Target, a YlxR family protein from Bacillota: MLPNRMCMVCRTRKPKGELIRIVKNKSGEISLDKTGKLDGRGAYICKDKACIDKLLKTKALNKSYHINVSQEVYENILNEIK

Starting antibody Fv (heavy chain H: and light chain L:, each numbered sequentially; unprefixed residues are the target's): VH: QVQLVQSGAEVKKPGSSVKVSCKASGYNSNRYFIHWVRQAPGQGLEWMGWISPYLDITQYNEKFKGRVTITADKSTSTAYMELSSLRSEDTAVYYCARRHKKIYYWGQGTTVTVSS VL: DIQMTQSPSSLSASVGDRVTITCKASQNINNYLAWYQQKPGKAPKSLISSASSLVSGVPSRFSGSGSGTDFTLTISSLQPEDFATYFCQQTLELHLTFGQGTKVEIK

Predicted structure:
């Protein structure tokens, strides 16, 4: 049974396997974690289009990691969520 | 190499609408964001909005809220910007632009003239 | 929004002069800054990315420096083809914002 995590956009708690994990590693790089095994600080978002569409507009990664996240990072993550 | 080719110049009357197209040629990718930026005569560059064609999500500059609509046709790799309720101050060159890595590549620009 | 302020708004210079243009961001943008050259009737042409990285094919007389809020574009020896308008752009946020431009004219 996977533990629950909170979506950074809608604030709903779900089993970890129902969420997309984004990770910030020790060097400060932010990326999509397709395996769930990458080391670093996790942030989670629903797989729903409604949450994905709001990720950038709400600057959810900026809030989750307490930094200014560049447009390049947002674009790369959004393009990989396929 | 990515090239952005825009539709031709337009002359419009106040109160009408204009729709400018921007086609990626030589390389067909719907994944990257397309920005629309305009430049009035003798003025600087003003961002209007962007679209992600693949995700079909948009964001607009609040200045243009309600007047600008940005769309895309993935099958033709073409983005569109429609500006409604045209005014004389909307006379400008309209550009599309796309980031590749850390560099923006620009279309050739589309001159829109709004006059009675 | 991140506001970008350029100075000067225009300058007159001779071929061979060293030209310096500054750009200030309203908040820390680290090195997320680009410089452009624009000639009349043409789209902007990229010169510098990431504050200091010279874009491929751009002459080495162009250089960029700075980080945080204060940035400089330098043309070490102005050439006839360098008479144009120059813009900075923050590249941190997708709401693109630009400096108002600096017109470099023949003295």
């Amino acid at each position: 049974m996977l533990p629950n995590r909170m979506c950074m956009v809608c604030r709903t708690r779900k089993p970890k396997g129902e969420l997309i994990r984004i990770v910030k590693n020790k060097s400060g790089e932010i990326s999509l974690d397709k395996t769930g095994k990458l080391d670093g600080r996790g942030a989670y978002i629903c797989k729903d289009k409604a949450c994905i569409d709001k990720l950038l507009k709400t600057k959810a990664l900026n809030k989750s990691y307490h930094i200014n996240v560049s447009q390049e990072v947002y674009e790369n993550i959004l393009n990989e969520i396929k | 190499q990515v090239q952005l080719v825009q539709s031709g110049a337009e002359v419009k009357k106040p109160g009408s609408s204009v729709k400018v197209s921007c086609k990626a040629s030589g390389y067909n990718s719907n994944r990257y964001f397309i920005h629309w930026v305009r430049q009035a005569p003798g003025q600087g560059l003003e961002w209007m909005g962007w679209i992600s064609p693949y995700l079909d999500i948009t964001q607009y500059n609040e200045k243009f809220k309600g007047r600008v609509t940005i769309t895309a046709d993935k099958s033709t790799s073409t983005a569109y910007m429609e500006l409604s309720s045209l005014r004389s101050e909307d006379t400008a060159v309209y550009y599309c632009a796309r980031r590749h890595k850390k560099i923006y590549y620009w279309g050739q620009g589309t001159t829109v003239t709004v006059s009675s | 929004d991140i506001q970008m302020t350029q100075s000067p708004s225009s300058l007159s210079a001779s071929v061979g002069d060293r030209v310096t243009i500054t750009c200030k961001a309203s908040q820390n943008i680290n090195n997320y800054l680009a410089w452009y050259q624009q000639k009349p009737g043409k789209a902007p042409k990229s010169l510098i990315s990431s504050a200091s990285s010279l874009v491929s094919g751009v002459p080495s007389r162009f250089s960029g420096s700075g980080s945080g809020t204060d940035f400089t574009l330098t043309i070490s020896s102005l050439q006839p083809e360098d008479f144009a308008t120059y813009f900075c752009q923050q590249t941190l946020e997708l709401h693109l914002t630009f400096g108002q431009g600096t017109k470099v004219e023949i003295k």

All structures here are models, and whether a substitution strengthens, weakens or maintains binding is computed rather than measured.

## Mutant 1: CDR-L1 and CDR-L3

With L:p.Tyr32Arg and L:p.Glu93Lys, computed binding goes down sharply. In the starting design, L:Tyr32 rests against target Ser70, while L:Glu93 forms a salt bridge with Lys59 and hydrogen-bonds through its backbone to Gln71. The mutant cannot be placed reliably on the target, so its new contacts are unknown. Turning an acid into a base beside Lys59 could replace attraction with repulsion, but the lost tyrosine ring may matter too. The starting design remains the running best.

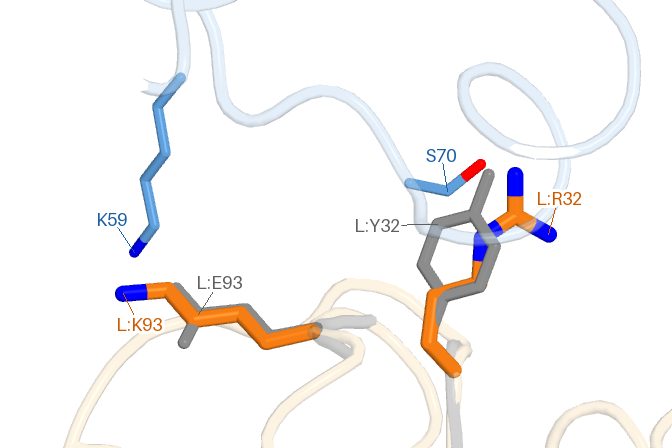
L:p.Tyr32Arg and L:p.Glu93Lys are overlaid on the earlier pose near Lys59 and Ser70, with old side chains gray, new ones orange and target residues blue. These views use one predicted model apiece and draw its polar contacts as dashes; the text counts only contacts that most of the models share.

## Mutant 2: CDR-H1 and CDR-L3

The pair H:p.Arg31Ser and L:p.Thr91Val is predicted to be very harmful. H:Arg31 lies against target Asn79 and hydrogen-bonds to its backbone, and the backbone of L:Thr91 bonds to Gln71. No dependable model of the mutant complex emerges. Serine probably lacks arginine's reach. Valine keeps threonine's shape and could still offer a backbone bond, although it gives up a hydroxyl. The two effects cannot be separated, and both substitutions are dropped.

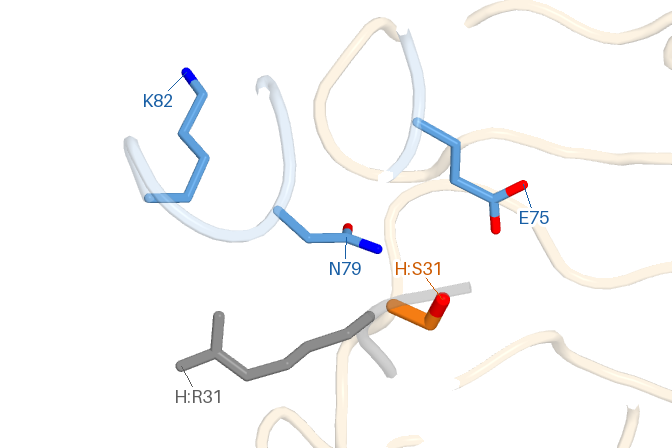
H:p.Arg31Ser is shown with target Glu75, Asn79 and Lys82.

## Mutant 3: CDR-H1 and CDR-H2

Combining H:p.Phe33Tyr with H:p.Leu55Tyr sends computed binding far down. The original H:Phe33 sits against target Leu56 and Glu75, and H:Leu55 meets Leu78. The mutant's pose is too uncertain to show what either tyrosine does. Each brings a hydroxyl toward a largely hydrophobic patch, where burying it without a hydrogen-bond partner could be costly. Neither is kept.

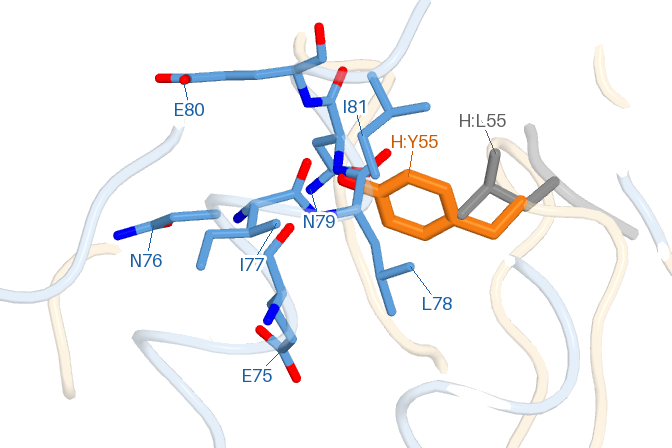
H:p.Leu55Tyr is overlaid on the earlier pose beside target residues Glu75 through Ile81.

## Mutant 4: CDR-H1

On its own, H:p.Arg31Pro is predicted to be strongly harmful. The arginine it replaces touches target Asn79 and bonds to that residue's backbone, and the proline mutant has no trustworthy pose. Like serine, proline is too short to mimic arginine, and its ring may also distort the loop. The result suggests that this position is sensitive even without a light-chain change. The starting design stays.

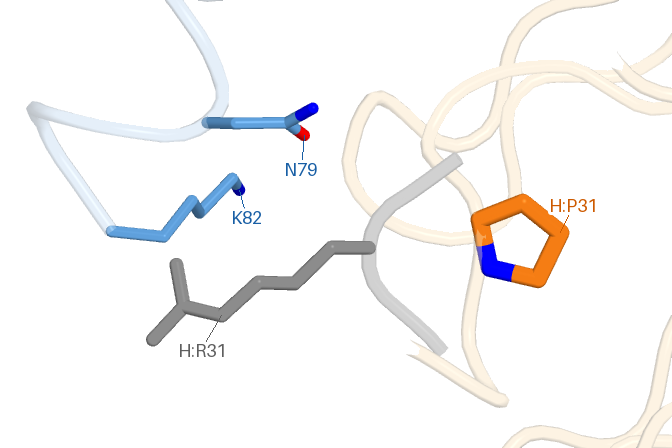
H:p.Arg31Pro is shown with target Asn79 and Lys82.

## Mutant 5: CDR-H1 and CDR-L3

Computed binding goes down steeply with H:p.Phe33Tyr and L:p.Glu93Ile. At stake are the contacts of H:Phe33 with target Leu56 and Glu75, and those of L:Glu93 with Lys59 and Gln71. Again the complex cannot be modelled with confidence. Isoleucine cannot form the salt bridge to Lys59, and the tyrosine hydroxyl may fit poorly. Each position has now been changed in different unfavorable pairs, but neither has been tested alone. Both substitutions are discarded.

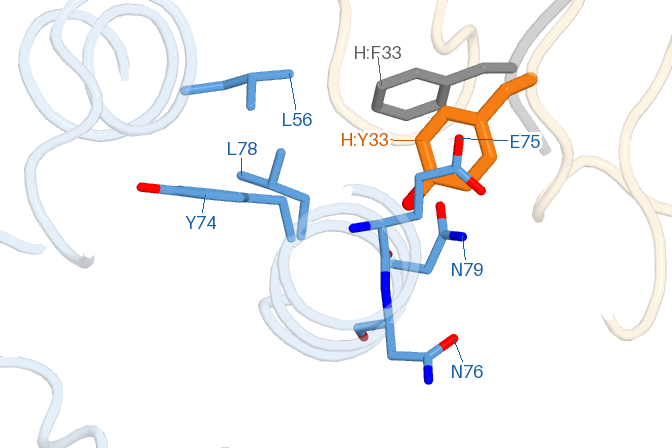
H:p.Phe33Tyr is overlaid on the earlier pose near target Leu56, Tyr74, Glu75, Leu78 and Asn79.

## Mutant 6: CDR-H1 and CDR-L3

Together, H:p.His35Thr and L:p.Leu92Ser are predicted to be harmful, though less so than the preceding mutants. H:His35 only grazes target Gln71. L:Leu92 does more, covering Asn68 and Ser70 and making a backbone-to-backbone hydrogen bond with Gln71. The mutant's placement is unresolved. Serine would cover less of that target loop, while threonine might leave a gap where the histidine ring stood. The running best is unchanged.

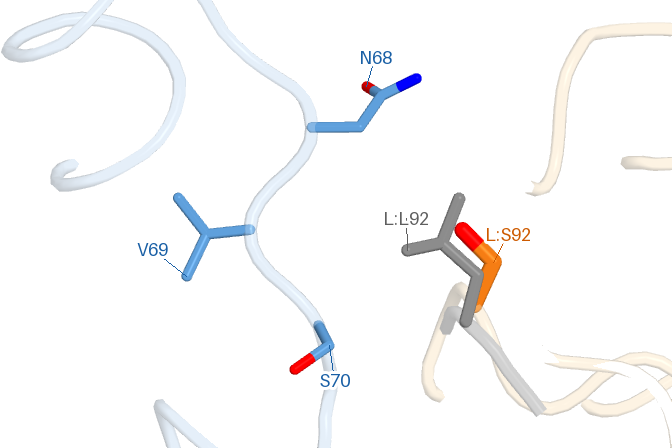
L:p.Leu92Ser is overlaid on the earlier pose beside target Asn68, Val69 and Ser70.

## Mutant 7: CDR-H2 and CDR-H3

With H:p.Leu55Phe and H:p.His100Asp, computed binding goes up. Where H:Leu55 reached only target Leu78, H:Phe55 spans Ile52, Leu78 and Ile81, a hydrophobic surface well suited to a flat, nonpolar ring. Neither histidine nor aspartate at H:100 touches the target consistently.

Elsewhere, H:Phe33 gains contact with Leu78, and H:Asp56 engages Lys49 through a backbone hydrogen bond and a salt bridge. Lost are the H:Arg31 bond to the Asn79 backbone, the H:Lys102 salt bridge with Glu72 and the H:Tyr104 bond to Gln71. Broader hydrophobic packing plausibly outweighs these losses, although an indirect effect of the aspartate cannot be excluded. Both substitutions enter the running best.

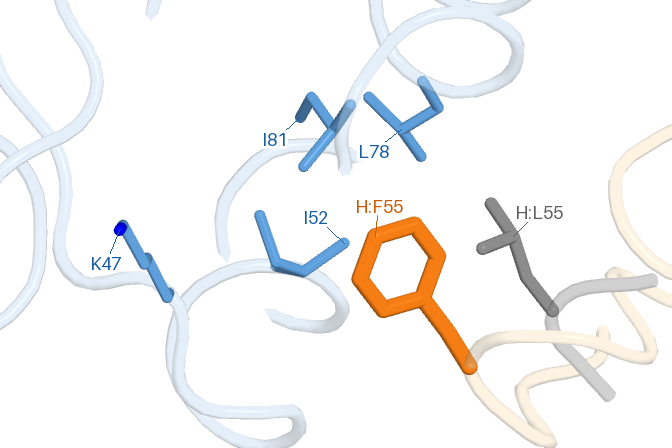
H:p.Leu55Phe is shown with target Lys47, Ile52, Leu78 and Ile81.

## Mutant 8: CDR-H2

The single substitution H:p.Ile57Lys drives computed binding down by a large margin. In the running best, H:Ile57 nestles against target Lys49, Ile52 and Asp53. Lysine might seem a good partner for Asp53, but no reliable pose supports that pairing. More likely, the site needs isoleucine's compact nonpolar bulk, and a positive charge near Lys49 may add a further penalty. Isoleucine is retained.

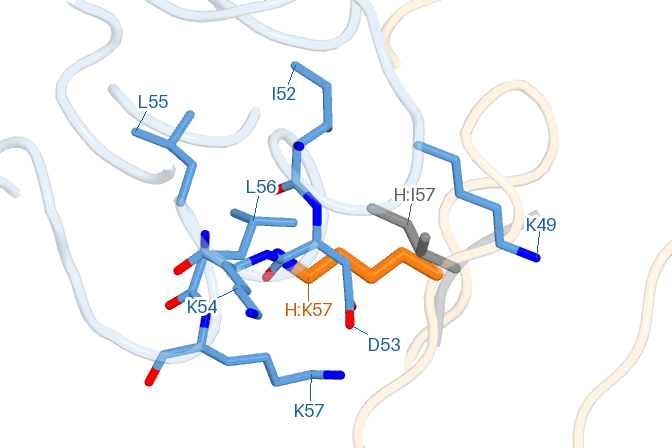
H:p.Ile57Lys is overlaid on the earlier pose near target Lys49, Ile52, Asp53, Leu56 and Lys57.

## Mutant 9: CDR-H2 and CDR-L3

Introducing H:p.Ser52Tyr with L:p.Leu96Val is predicted to be very helpful. H:Ser52 has no persistent target contact, whereas H:Tyr52 reaches Leu78. At L:96, both leucine and valine merely brush Gln71. H:Arg31 moves from Lys82 to Asn79, H:Tyr104 regains its bond to Gln71, and H:Asp56 loses its salt bridge with Lys49. The ring may fill space beside Leu78 that serine leaves empty, but this pair alone cannot assign the credit. The mutant becomes the running best.

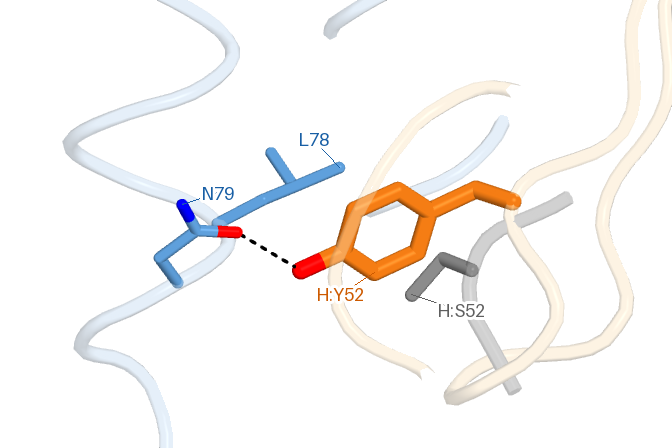
H:p.Ser52Tyr is shown with target Leu78 and Asn79.

## Mutant 10: CDR-H3

H:p.Tyr104Thr is predicted to be harmless, with no clear benefit. The tyrosine hydrogen-bonds to target Gln71, while the shorter threonine makes no lasting contact. H:Arg99 also loses its packing against Glu72, and H:Arg31 picks up Lys82. The tyrosine's bond therefore seems dispensable, a reminder that a visible hydrogen bond need not contribute much. The running best keeps H:Tyr104.

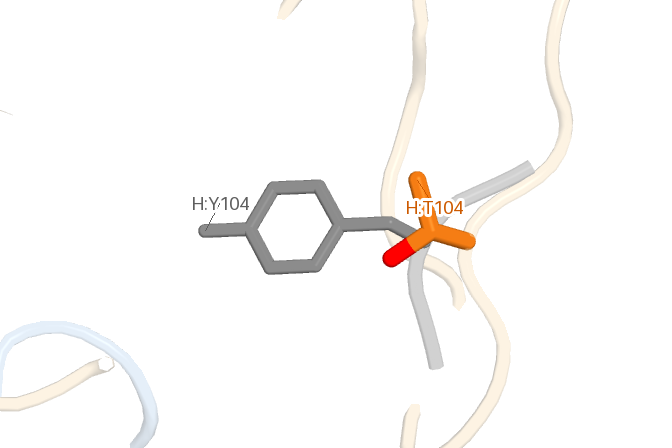
H:p.Tyr104Thr is shown with the old binder overlaid on the new pose, and no target residue is near enough to be drawn.

## Mutant 11: CDR-H2 and CDR-L3

Computed binding goes down heavily with H:p.Ile57Ser and L:p.Glu93Asn. H:Ser57 hydrogen-bonds to target Asp53 but gives up isoleucine's packing against Lys49, Ile52 and Asp53. L:Glu93 now only skims Lys59 and Gln71 in the running best, and its asparagine replacement leans on Lys59. Given the lysine result at H:57, lost nonpolar packing is the likelier cause, though the light-chain change could contribute. Neither is carried forward.

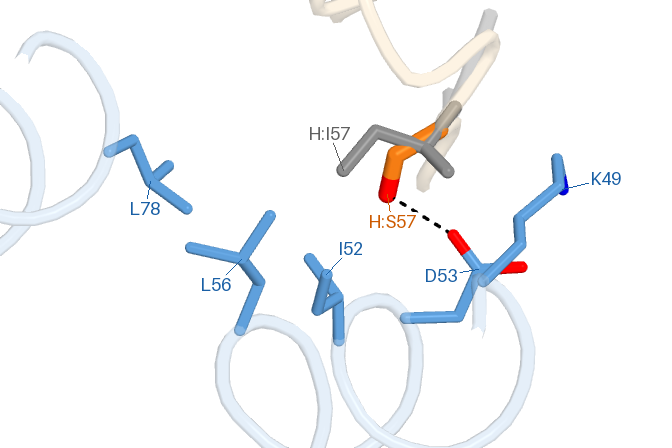
H:p.Ile57Ser is shown with target Lys49, Ile52, Asp53, Leu56 and Leu78.

## Mutant 12: CDR-H2

H:p.Tyr52Thr and H:p.Phe55Trp leave computed binding about level. Threonine at H:52 loses the tyrosine's contact with target Leu78. H:Phe55 rests on Ile52 in the running best, and the larger tryptophan extends across Lys47, Asp48 and Lys49 as well. The salt bridge from H:Asp56 to Lys49 returns, as does contact between H:Arg31 and Lys82. Extra bulk at one position may offset its loss at the other, or both changes may simply be mild. The running best stands.

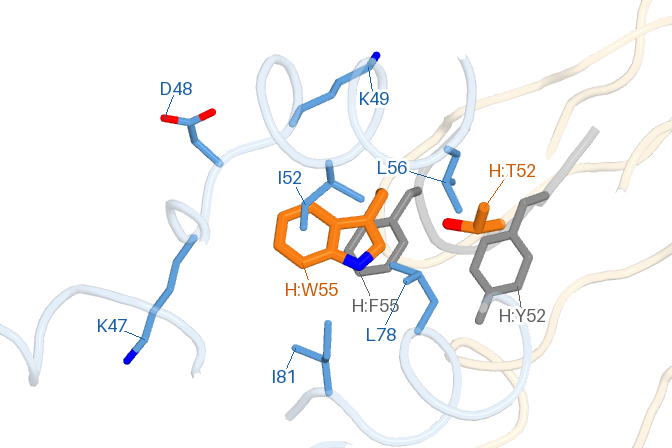
H:p.Phe55Trp and H:p.Tyr52Thr are shown with target Lys47, Asp48, Lys49, Ile52 and Leu78.

## Mutant 13: CDR-H2 and CDR-L3

The combination of H:p.Ile57Thr and L:p.Thr91Ala is predicted to be highly harmful. H:Thr57 touches and hydrogen-bonds to target Asp53, but no longer reaches Lys49 or Ile52. L:Ala91 makes a backbone-to-backbone bond with Gln71, which L:Thr91 only lightly contacts at this stage. Although the pair confounds the cause, it fits the pattern at H:57: even a branched polar residue seems unable to replace isoleucine's hydrophobic surface. Both substitutions are set aside.

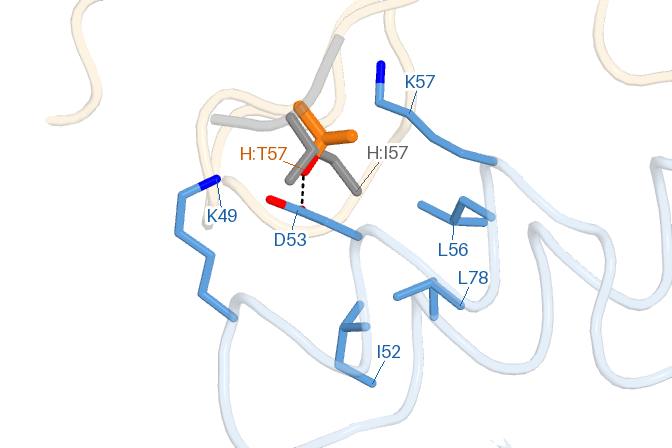
H:p.Ile57Thr is shown with target Lys49, Ile52, Asp53, Leu56, Lys57 and Leu78.

## Mutant 14: CDR-H3

Computed binding goes up with H:p.Tyr104Arg alone. Arginine preserves the hydrogen bond to target Gln71 and adds a salt bridge with Glu75. Nearby, the backbone of H:Arg99 bonds to Asn79, while H:Lys101 gains a backbone bond to Asn76 and a salt bridge with Glu80. H:Arg31 loses its packing against Asn79, and L:Leu92 leaves Ser70.

Since tyrosine and threonine perform similarly here, the gain probably comes from a long, positively charged side chain reaching the acidic face of this target helix. The substitution joins the running best.

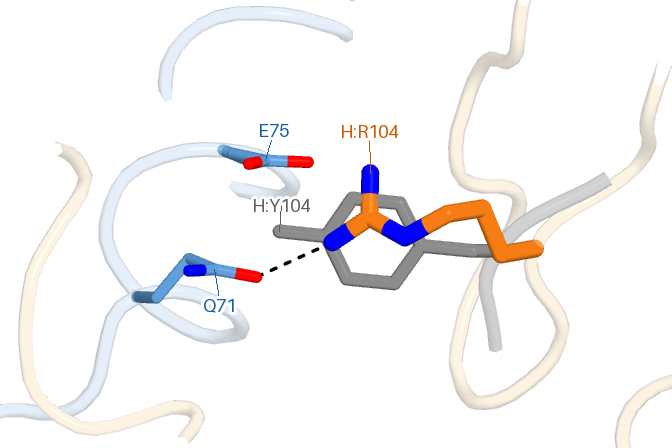
H:p.Tyr104Arg is shown near target Gln71 and Glu75, with the old binder overlaid on the new pose.

## Mutant 15: CDR-H2 and CDR-H3

Pairing H:p.Tyr54Phe with H:p.Arg99Val is predicted to be severely harmful. H:Tyr54 lies against target Lys47, Ile81 and Lys82, hydrogen-bonding to Lys47 and the Lys82 backbone. Phenylalanine, lacking the hydroxyl, holds no stable contact. H:Arg99 bonds to Gln71 and Asn79, rests on Glu72 and forms a salt bridge with Glu75, whereas valine just grazes Glu75.

H:Lys101 also loses Asn76 and Glu80, and H:Arg104 loses its bond to Gln71, although L:Leu92 recovers Ser70. Both substitutions appear to remove polar anchors, and their shares of the loss are unknown. Neither is adopted.

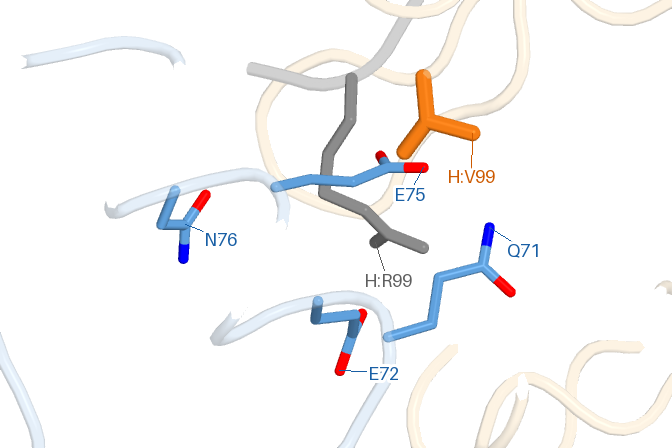
H:p.Arg99Val is shown with target Gln71, Glu72, Glu75 and Asn76.

## Mutant 16: CDR-H1

Tested alone, H:p.Phe33Tyr takes computed binding far down. H:Phe33 contacts target Leu56, Glu75 and Leu78, and its backbone bonds to Asn79. Tyrosine keeps only Glu75 and Leu78. H:Trp50 loses Lys57, and H:Tyr54 loses Lys47. New hydrogen bonds from H:Arg31 to the Lys82 backbone, H:Arg99 to Asn76 and L:Thr91 to Glu72 do not compensate.

The added hydroxyl probably cannot be accommodated beside Leu56 and shifts the interface. It may also account for the results of mutants 3 and 5, so their partner substitutions cannot be judged. Phenylalanine stays.

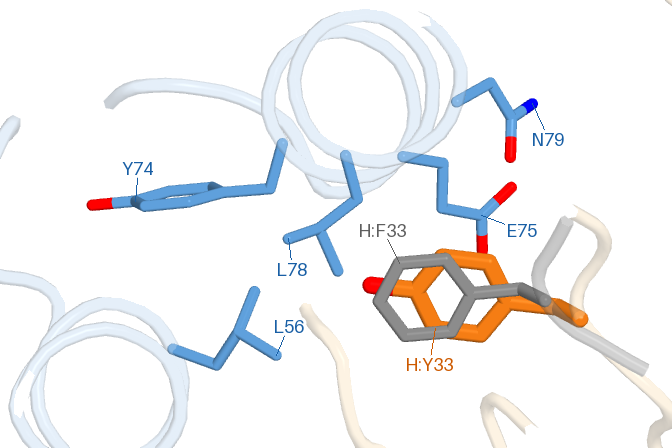
H:p.Phe33Tyr is shown with target Leu56, Tyr74, Glu75, Leu78 and Asn79.

## What the predictions favor

The best design overall is mutant 14, which carries H:p.Ser52Tyr, H:p.Leu55Phe, H:p.His100Asp, H:p.Tyr104Arg and L:p.Leu96Val. Its interface is confidently modelled, and its predicted binding is far stronger than that of the starting design.

Final sequence: VH: QVQLVQSGAEVKKPGSSVKVSCKASGYNSNRYFIHWVRQAPGQGLEWMGWIYPYFDITQYNEKFKGRVTITADKSTSTAYMELSSLRSEDTAVYYCARRDKKIRYWGQGTTVTVSS VL: DIQMTQSPSSLSASVGDRVTITCKASQNINNYLAWYQQKPGKAPKSLISSASSLVSGVPSRFSGSGSGTDFTLTISSLQPEDFATYFCQQTLELHVTFGQGTKVEIK

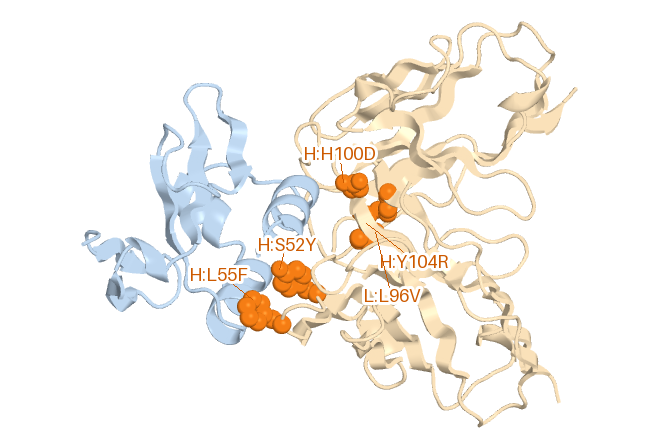
The final complex shows the target in pale blue and the binder in pale orange, with side chains that differ from the start as orange spheres.

The predictions favor nonpolar cover over target Ile52, Leu56 and Leu78. The best supported choices are phenylalanine at H:33 and isoleucine at H:57, with H:Trp50 also resting on Leu56. Aromatic bulk at H:52 and H:55 appears useful and more adaptable, though it was only tested in pairs. At the edge of this patch, H:Tyr54 offers hydrogen bonds to Lys47 and Lys82.

Along target Glu72, Glu75 and Glu80, the models favor long basic side chains from CDR-H3: H:Arg99, H:Lys101, H:Lys102 and H:Arg104. The light chain holds the stretch from Asn68 to Gln71 through L:Tyr32 and L:Leu92 packing and through backbone bonds from L:91 to L:93.

The predictions argue against a hydroxyl on the H:33 ring, polar or charged residues at H:57, and proline at H:31. With less certainty, they also discourage shortening H:Arg99 or L:Leu92, removing the H:Tyr54 hydroxyl, or replacing L:Glu93. On this target, new hydrogen bonds do not appear to repay the loss of a close hydrophobic fit.